# A Basic Helix and Its Edges: Antibody Edits on a YdhG-like Domain

An arginine in a target helix, touched from several sides by both antibody chains, is the most distinctive feature of this site. The target is a YdhG-like domain-containing protein from Actinomycetota, and the binder is an antibody Fv, a heavy-chain and a light-chain variable domain. The structures are computed, and so are the effects on binding: plausible as they may be, they are predictions, not measurements.

Target sequence: MSVIDHHLKKFSGAQLETLQHLRETILSIVPQAKETLSYGMPAFEIDGKVVAGFDGFKNHCSYFPHSGSVLEELEDFPEWCEVSKGTLKFPIGKKLPKTLVRKLISVRRRQITEKQKGRSSVKPKK

Starting binder sequence: VH: EVQLVESGGGLVQPGGSLRLSCAASGFTFSLSHLSWVRQAPGKGLEWVSLITLDGYTYYADSVKGRFIISRDNSKNTLYLQMNSLRAEDTAVYYCARVSLTDDFDVWGQGTTVTVSS VL: DIQLTQSPSFLSASVGDRVTITCRASQGIGDSLAWYQQKPGKAPKLLIYGASTLQSGVPSRFSGSGSGTEFKLTISSLQPEDFATYYCQQVVDAEIYTFGQGTRLEIK

Backbone model:
């Protein structure tokens, strides 16, 4: 039983179904990812970097890109989504489209790769 | 204006090869999934292939191993390399943009491929 | 693999008629269905996505309904420009797509 399985035990009904569907969608896109927790919330990690996260709340669900700029790079979100810096909120019972989730993960992974290239050429300080 | 324009169609013999291009404009190409769809004369739409924004590729069983989809983000261009062509590959080939709701919201006008002896 | 079967394959109707085209999926697909219109010699045009949401610019006489395995496209009052072929498409996997075989709608 994964750490995400344990975390999801506090949810039930339509919300649990919504969260499990998002989890399955993420794993279908990045099957190599390790399930973990980040700041106490479900997260997916590749090579020590978190590429996606999610959680359930009282009246909604949220997707976390784990970057303050990923959501700013995308346009044309479904009208039922609420977008803020670092958080994509969506209703219980709504499924995030797979193309949207893949774009979110892909932009985040692209940012990780570009940061690693720059870090290889930049000397560390403090 | 969002636009997709296919080119590279023509007449080719069975067993031959052909490369199609799709030039894109009016949207951020590097943030889009793109797809090829074909239509044989008098027949329905058949999905052929898709490439994600991050370069993953998917193919219909009928073309797997013979067709190669690719993209060049610096040129805003989608490609389809068609090898080992058969008479059954005769069709109009469309390129399409995949929307965030997973449907195809922008289509080109198509380019015609004829495979004949 | 998800198969889509449209019915009827061919329909003859008069201007002003109400017509309904059905798309059936071989397994449940939720509301992950789109409808397209194609006129002769032209590229397909998206009409409806998410089973029931009209694409921008599509006339309100078009409507979509259904979920799971059975979906319908309805034209409430047929216009001369609506004579075309209509296709459904499943988008559940978003990386592998299937179209229905098409429904050709002709003037009576």
């Amino acid at each position: 039983m994964s750490v995400i399985d344990h975390h999801l035990k506090k949810f039930s009904g339509a919300q649990l179904e919504t969260l499990q569907h998002l989890r399955e969608t993420i794993l279908s896109i990045v099957p190599q990812a390790k399930e973990t927790l980040s700041y106490g919330m479900p997260a997916f990690e590749i090579d020590g970097k978190v590429v996606a996260g999610f959680d359930g709340f009282k009246n909604h669900c949220s997707y976390f890109p784990h970057s303050g700029s990923v959501l700013e790079e995308l346009e044309d979100f479904p009208e039922w989504c609420e977008v803020s810096k670092g958080t994509l909120k969506f209703p219980i019972g709504k499924k995030l489209p797979k193309t949207l989730v893949r774009k979110l993960i892909s932009v985040r992974r692209r940012q990780i790769t570009e940061k690693q290239k720059g870090r290889s050429s930049v000397k560390p300080k403090k | 204006e969002v636009q997709l324009v296919e080119s590279g169609g023509g007449l080719v013999q069975p067993g031959g090869s052909l490369r199609l291009s799709c030039a894109a404009s009016g949207f951020t190409f590097s943030l889009s999934h793109l797809s090829w769809v074909r239509q044989a004369p008098g027949k329905g739409l058949e999905w052929v292939s898709l490439i994600t924004l991050d370069g993953y590729t998917y193919y219909a069983d009928s073309v797997k191993g013979r067709f190669i989809i690719s993209r060049d983000n610096s040129k805003n261009t989608l490609y389809l390399q068609m090898n080992s062509l058969r008479a059954e590959d005769t069709a109009v080939y469309y390129c399409a943009r995949v929307s965030l709701t997973d449907d195809f919201d922008v289509w080109g006008q198509g380019t015609t491929v004829t495979v004949s002896s | 693999d998800i198969q889509l079967t449209q019915s009827p394959s061919f329909l003859s109707a008069s201007v002003g008629d109400r017509v309904t085209i059905t798309c059936r999926a071989s397994q449940g697909i939720g509301d992950s269905l789109a409808w397209y219109q194609q006129k002769p010699g032209k590229a397909p045009k998206l009409l409806i996505y998410g089973a029931s949401t009209l694409q921008s610019g599509v006339p309100s006489r078009f409507s979509g309904s259904g979920s799971g395995t059975e979906f319908k496209l309805t034209i409430s009052s047929l216009q001369p420009e609506d004579f075309a072929t209509y296709y459904c498409q499943q988008v559940v996997d978003a990386e592998i797509y299937t179209f229905g075989q098409g429904t050709r709608l002709e003037i009576k």

Numbering runs sequentially along each chain. The arginine is target R102. In the starting model, heavy-chain H33, T52 and L53 pack on it, and light-chain E95 forms a salt bridge with it. Nearby, target K98, K103 and R110 add more positive charge, while target T99 and S106 offer small polar surfaces. Target D76, F77, P78, E79 and P97 lie in loops at the edge.

Each trial edits the reference, meaning the best design so far. An edit predicted to bind better becomes the new reference; otherwise the reference stays.

## From K98 across to R110

**Problem:** If we make the light-chain A94P edit, do we lose affinity?

**Solution:** Yes, predicted affinity falls by a large margin, and the reference stays. A94 sits in the third light-chain loop and packs on target K98. The model doesn't place P94 reliably, so its contacts can't explain the fall. Proline restricts the backbone, which may not suit this loop as it stands.

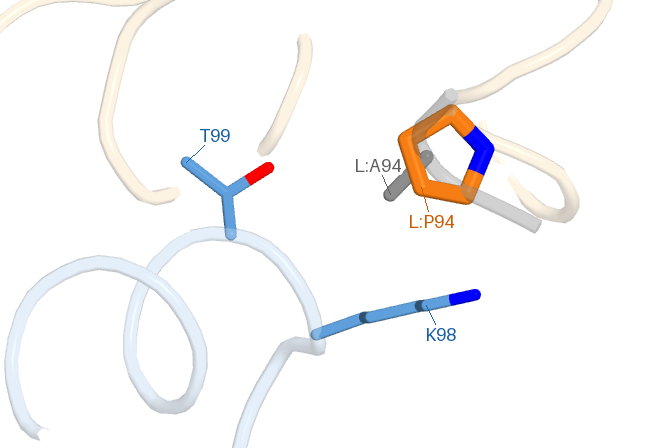
Close-up of light-chain A94P with target K98 and T99; the old side chain is gray, the new one orange and the target's residues blue. Each close-up shows one of several predicted models, with close polar atoms joined by dashes; the text goes by what most predictions agree on, which may be fewer bonds.

**Problem:** What's the verdict on heavy-chain L53D?

**Solution:** Unfavourable, with weaker predicted binding, so the reference is unchanged. L53, in the second heavy-chain loop, packs on target R102, K103 and S106, and its backbone hydrogen-bonds to target R110. D53 has no dependable position in the model. Aspartate brings a charge that could suit this basic surface, but it gives up leucine's nonpolar bulk, and that is the likelier cost.

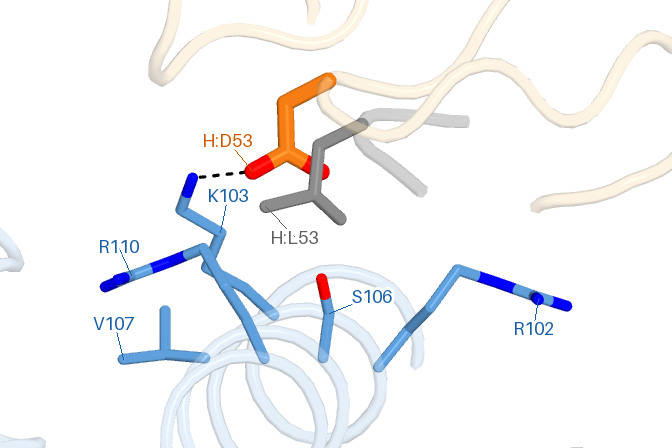
Close-up of heavy-chain L53D with target R102, K103, S106, V107 and R110.

**Problem:** State how the heavy-chain S99G substitution alters the interaction between the binder and the target.

**Solution:** The interaction is predicted to be greatly enhanced, and S99G enters the reference. Position 99, in the third heavy-chain loop, makes only slight contact with target T99 before and after. Elsewhere, heavy-chain T28 gains a hydrogen bond to target E75 and heavy-chain L100 packs on target F77, while the backbone bond from heavy-chain S30 to target R110 disappears. Glycine's flexibility may help the loop settle, but these contacts don't account for so large a gain.

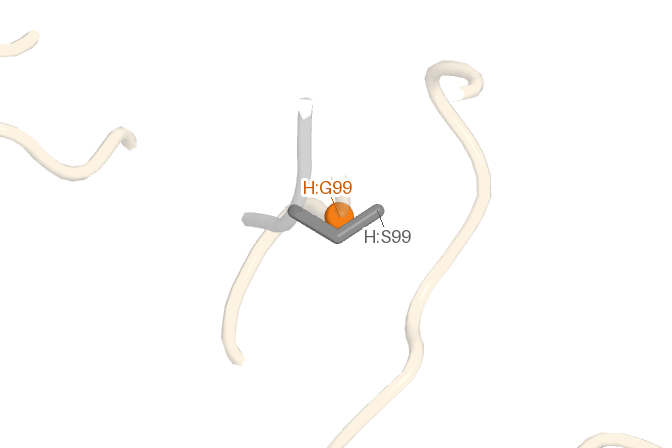
Close-up of heavy-chain S99G, with no target residue close enough to be drawn.

## K98, R102 and the first heavy-chain loop

**Problem:** Is binding to the target worse or better with light-chain E95D?

**Solution:** Neither; predicted binding is about the same, and the reference stays. E95 packs on target K98 and forms salt bridges with target K98 and R102. D95 does all of this too, although the salt bridge between heavy-chain D54 and target R102 is lost. Keeping the negative charge probably matters more here than the side chain's length.

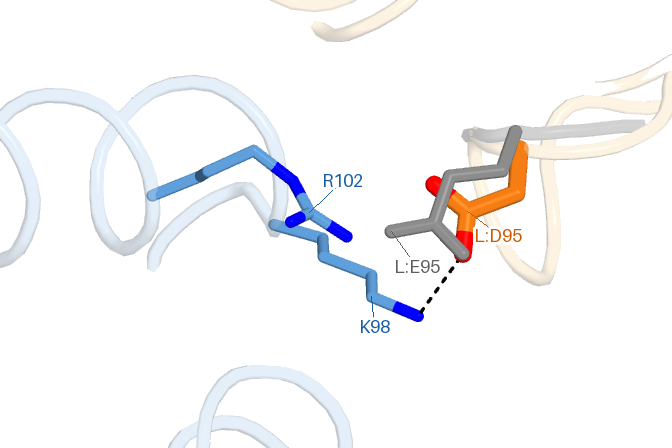
Close-up of light-chain E95D with target K98 and R102.

**Problem:** Does heavy-chain H33D improve complementarity at the interface with the target?

**Solution:** No, predicted binding is about the same, so the edit isn't carried forward. H33, in the first heavy-chain loop, packs on target T99 and R102. D33 still packs on R102 and adds a salt bridge to it, but leaves T99. Heavy-chain D54 loses its salt bridge with R102 and its packing on S106, and light-chain D93 loses its salt bridge with K98. The new charge pairing is probably offset by those losses.

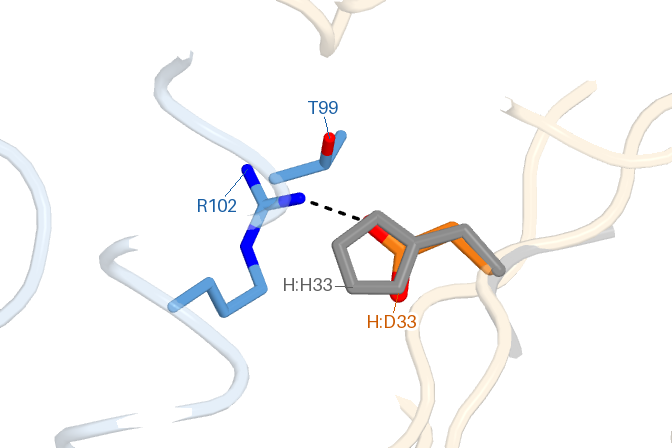
Close-up of heavy-chain H33D with target T99 and R102.

**Problem:** If we make light-chain A94P again, now on the reference carrying G99, do we lose affinity?

**Solution:** Yes, predicted affinity again falls by a large margin, and the reference stays. A94 only grazes target K98 and T99, whereas P94 packs on K98. At the same time, neighbouring light-chain D93 loses its salt bridge with K98. Losing that charge pairing may outweigh the added packing.

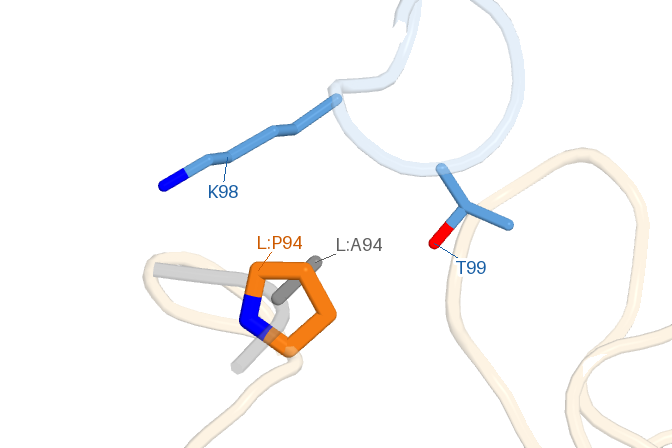
Close-up of light-chain A94P with target K98 and T99.

**Problem:** What's the verdict on heavy-chain L31Y?

**Solution:** Unfavourable, with weaker predicted binding; the reference stays. In the first heavy-chain loop, L31 offers a backbone hydrogen bond to target K103. Y31 loses it, hydrogen-bonds instead to target E73, and packs on target E73, L74 and V107. The light-chain D93 salt bridge with K98 also goes. The larger aromatic ring finds new neighbours, but they apparently don't repay what is lost.

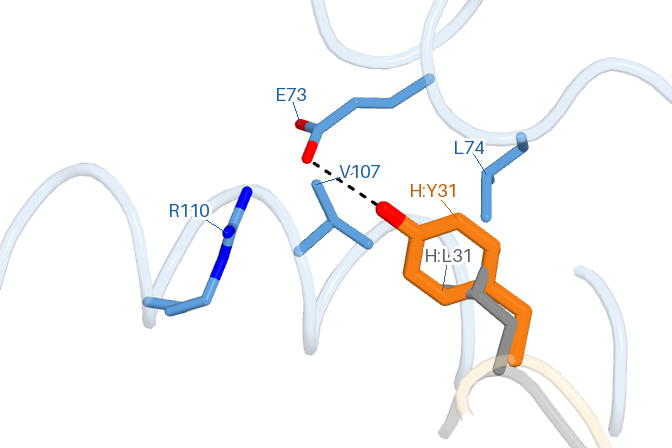
Close-up of heavy-chain L31Y with target E73, L74, V107 and R110.

**Problem:** State how the heavy-chain H33Q substitution alters the interaction between the binder and the target.

**Solution:** The interaction is predicted to be enhanced, and Q33 joins G99 in the reference. H33 packs on target T99 and R102; Q33 keeps only the packing on T99. That is a loss on paper, so the contacts don't explain the gain.

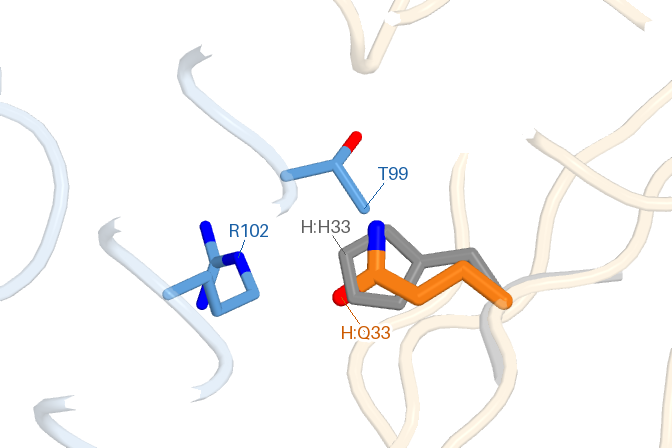
Close-up of heavy-chain H33Q with target T99 and R102.

## Several loops together

**Problem:** Is binding to the target worse or better with heavy-chain Q33D and light-chain A94P/E95D together?

**Solution:** Much worse, by prediction, so the reference stays. D33 trades packing on target T99 for a salt bridge with R102. P94 packs on K98, while D95 keeps its salt bridge with K98 but not the one E95 makes with R102. Heavy-chain T101 gains packing on target P78. Heavy-chain D54 loses its salt bridge with R102 and its packing on S106, and light-chain D93 loses its salt bridge with K98. Fewer charge pairings probably contribute, but the trial can't say which edit is responsible.

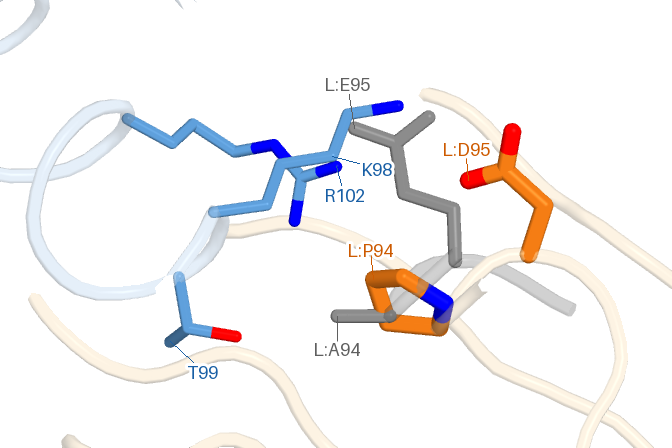
Close-up of light-chain A94P/E95D with target K98, T99 and R102.

**Problem:** Does heavy-chain L31E/G99Q/T101Y improve complementarity at the interface with the target?

**Solution:** No, predicted binding worsens greatly, and the reference stays. Before the edits, L31 makes its backbone hydrogen bond to target K103, G99 lies lightly against target T99, and T101 does the same at target P97. None of the three replacements is placed with confidence, so the contacts neither explain the result nor divide the blame.

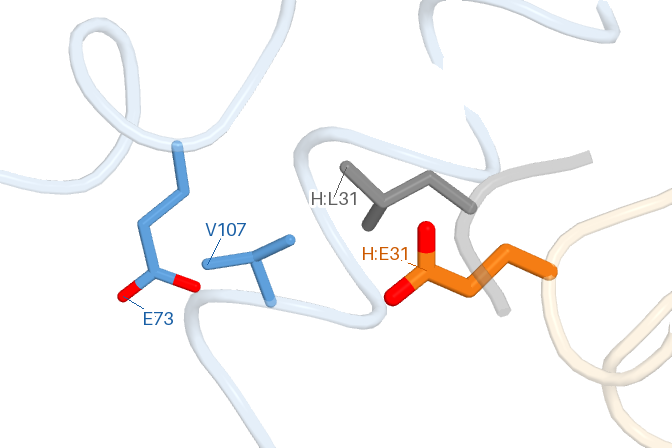
Close-up of heavy-chain L31E with target E73 and V107.

## The S106 side and the P97 edge

**Problem:** If we make heavy-chain D54N, do we lose affinity?

**Solution:** Yes, predicted affinity falls sharply, and the reference stays. D54, in the second heavy-chain loop, packs on target R102 and S106, forms a salt bridge with R102 and hydrogen-bonds to S106. N54 retains only a faint touch on S106. Heavy-chain Q33 gains packing and a hydrogen bond at R102, but light-chain D93 loses its salt bridge with K98. Asparagine is similar in size but uncharged, so the missing negative charge is the likely cause.

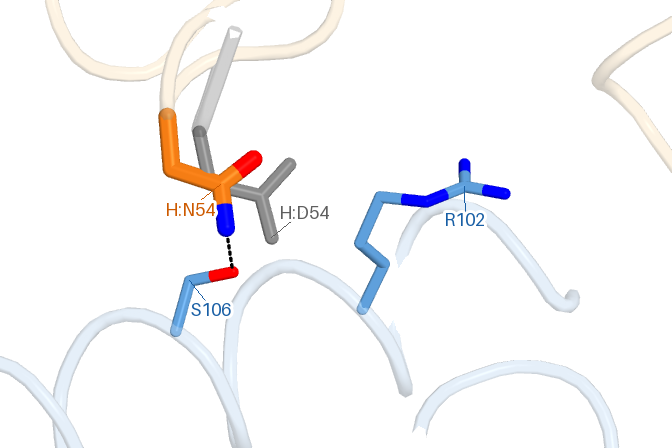
Close-up of heavy-chain D54N with target R102 and S106.

**Problem:** What's the verdict on heavy-chain D102V with light-chain Y49R/E95D?

**Solution:** Unfavourable, with far weaker predicted binding; the reference stays. Heavy-chain D102 packs on target P97 and hydrogen-bonds to T99 and to the backbones of K98 and T99. V102 only packs on T99. Y49 lightly touches target E79, whereas R49 finds no stable partner, and D95 keeps both salt bridges of E95. Heavy-chain D54 exchanges its salt bridge with R102 for one with R110. Heavy-chain Q33 swaps packing on T99 for a hydrogen bond to R102, V98 leaves T99, and L100 packs on P78. Valine can't replace aspartate's hydrogen bonds, a plausible part of the loss, though the edits aren't separated.

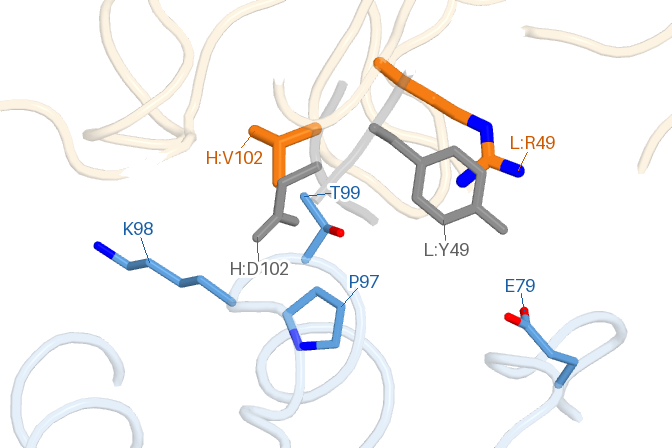
Close-up of heavy-chain D102V and light-chain Y49R with target E79, P97, K98 and T99.

## The third light-chain loop and the outer rim

**Problem:** State how heavy-chain Y56E with light-chain A94P/E95D alters the interaction between the binder and the target.

**Solution:** It leaves the predicted interaction about the same, so the reference stays. Y56 brushes target R102, while E56 has no lasting contact. P94 packs on K98, and D95 keeps its salt bridges with K98 and R102. Heavy-chain Q33 gains a hydrogen bond to R102. Heavy-chain D54 loses its packing on S106 and moves its salt bridge from R102 to R110. Gains and losses may balance, but no edit can be judged alone.

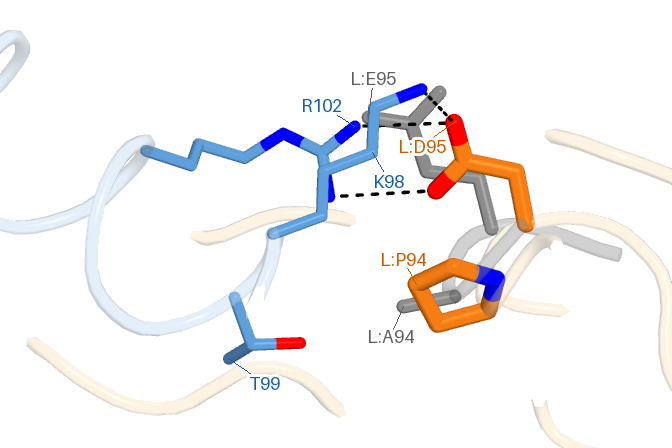
Close-up of light-chain A94P/E95D with target K98, T99 and R102.

**Problem:** Is binding to the target worse or better with light-chain A94P/E95D/Y97T?

**Solution:** Better, by prediction, and all three edits enter the reference. P94 packs on K98, and D95 keeps the salt bridges with K98 and R102. Position 97 has no stable target contact before or after. Heavy-chain Q33 gains hydrogen bonds to T99 and R102 and packs on R102, while heavy-chain D54 loses its salt bridge with R102 and its packing on S106. The added polar contacts at Q33 may help, but the credit belongs to the set.

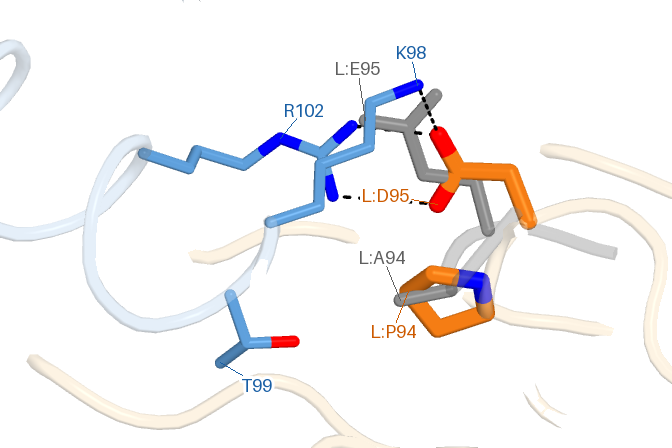
Close-up of light-chain A94P/E95D with target K98, T99 and R102.

**Problem:** Does heavy-chain T101R improve complementarity at the interface with the target?

**Solution:** No, predicted binding is about the same, and the reference stays. T101 lightly touches target P97; R101 forms a salt bridge with target E79 instead. Opposite charges suit each other, but this pairing at the rim seems to add little overall.

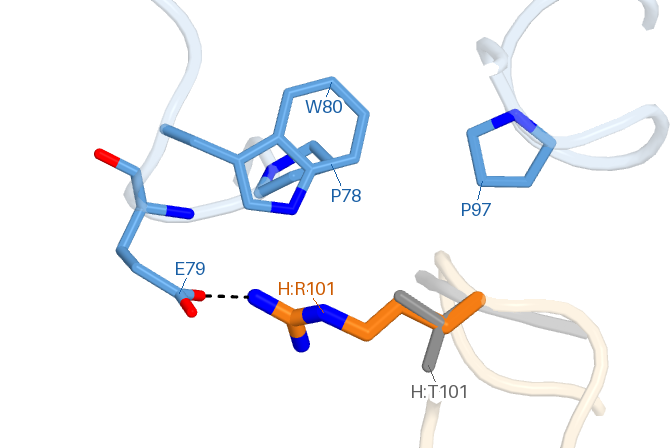
Close-up of heavy-chain T101R with target P78, E79, W80 and P97.

**Problem:** If we make light-chain Y49T, do we lose affinity?

**Solution:** No, predicted affinity is about the same; the reference stays. Y49, a framework residue, only skims target E79, and the smaller T49 doesn't hold even that contact. There was probably little to lose.

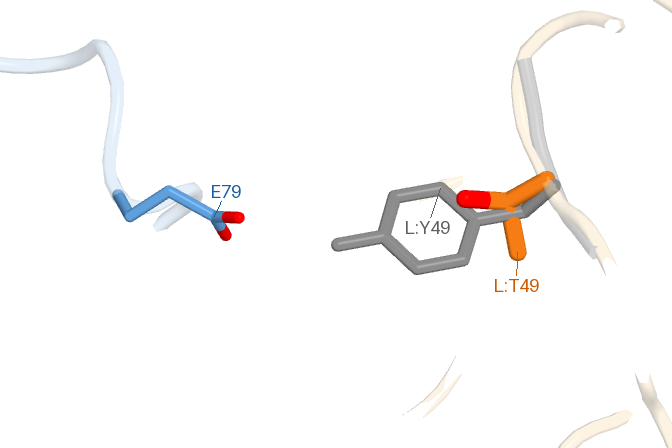
Close-up of light-chain Y49T with target E79.

**Problem:** What's the verdict on heavy-chain V98G?

**Solution:** Unfavourable, with weaker predicted binding, so the reference stays. V98, in the third heavy-chain loop, packs on target T99. G98 has no side chain to do so, and heavy-chain Q33 also stops packing on R102. Lost nonpolar contact is the likely reason.

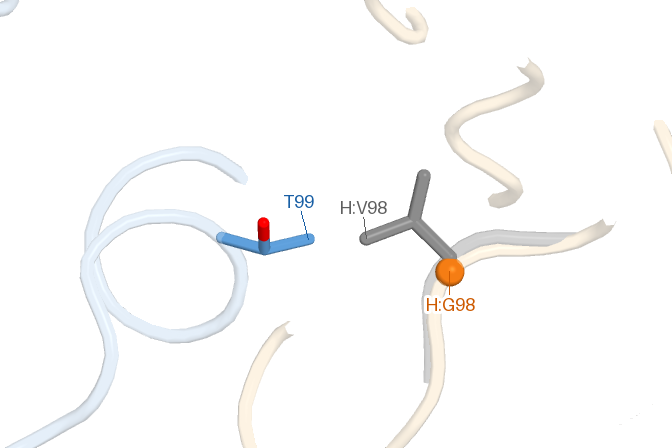
Close-up of heavy-chain V98G with target T99.

## The final design

The overall best carries heavy-chain S99G/H33Q and light-chain A94P/E95D/Y97T, and is predicted to bind far better than the start.

Final binder sequence: VH: EVQLVESGGGLVQPGGSLRLSCAASGFTFSLSQLSWVRQAPGKGLEWVSLITLDGYTYYADSVKGRFIISRDNSKNTLYLQMNSLRAEDTAVYYCARVGLTDDFDVWGQGTTVTVSS VL: DIQLTQSPSFLSASVGDRVTITCRASQGIGDSLAWYQQKPGKAPKLLIYGASTLQSGVPSRFSGSGSGTEFKLTISSLQPEDFATYYCQQVVDPDITTFGQGTRLEIK

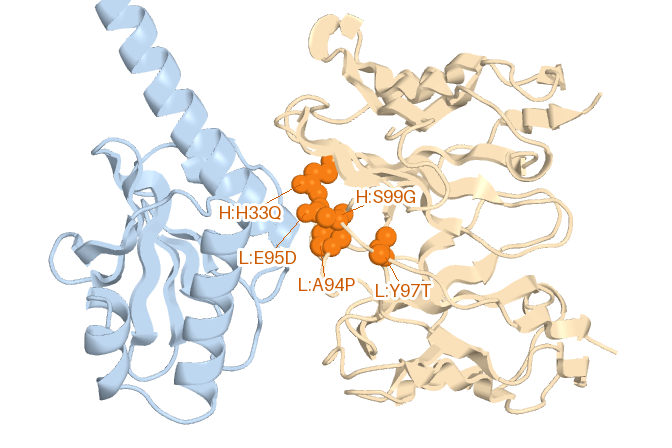
The whole final complex, with the target pale blue, the binder pale orange and the side chains that differ from the start shown as orange spheres.

## What this target wants from a binder

The predictions favor negative charge facing the basic helix. Heavy-chain D54 is the clearest case, since asparagine there is costly. Light-chain position 95 accepts glutamate or aspartate, both able to pair with K98 and R102. Heavy-chain D102 also looks worth keeping for its hydrogen bonds near T99, though its only replacement came with other edits.

Nonpolar side chains belong between these charges: leucine at heavy-chain 53 and valine at heavy-chain 98. Leucine is also the safer choice at heavy-chain 31, where tyrosine is predicted to weaken binding. At heavy-chain 33, glutamine is favored over histidine, while aspartate brings no gain over histidine despite its salt bridge. Glycine is strongly favored over serine at heavy-chain 99, for reasons the contacts don't show.

Light-chain P94 depends on its surroundings: harmful alone, but part of a favorable set with D95 and T97. T97 was never tried alone, so its share is unknown. At the rim, heavy-chain 101 and light-chain 49 tolerate the single edits tried, with no predicted benefit. The main things to avoid are removing the charge at heavy-chain 54, stripping nonpolar bulk from heavy-chain 53 or 98, and adding proline at light-chain 94 by itself.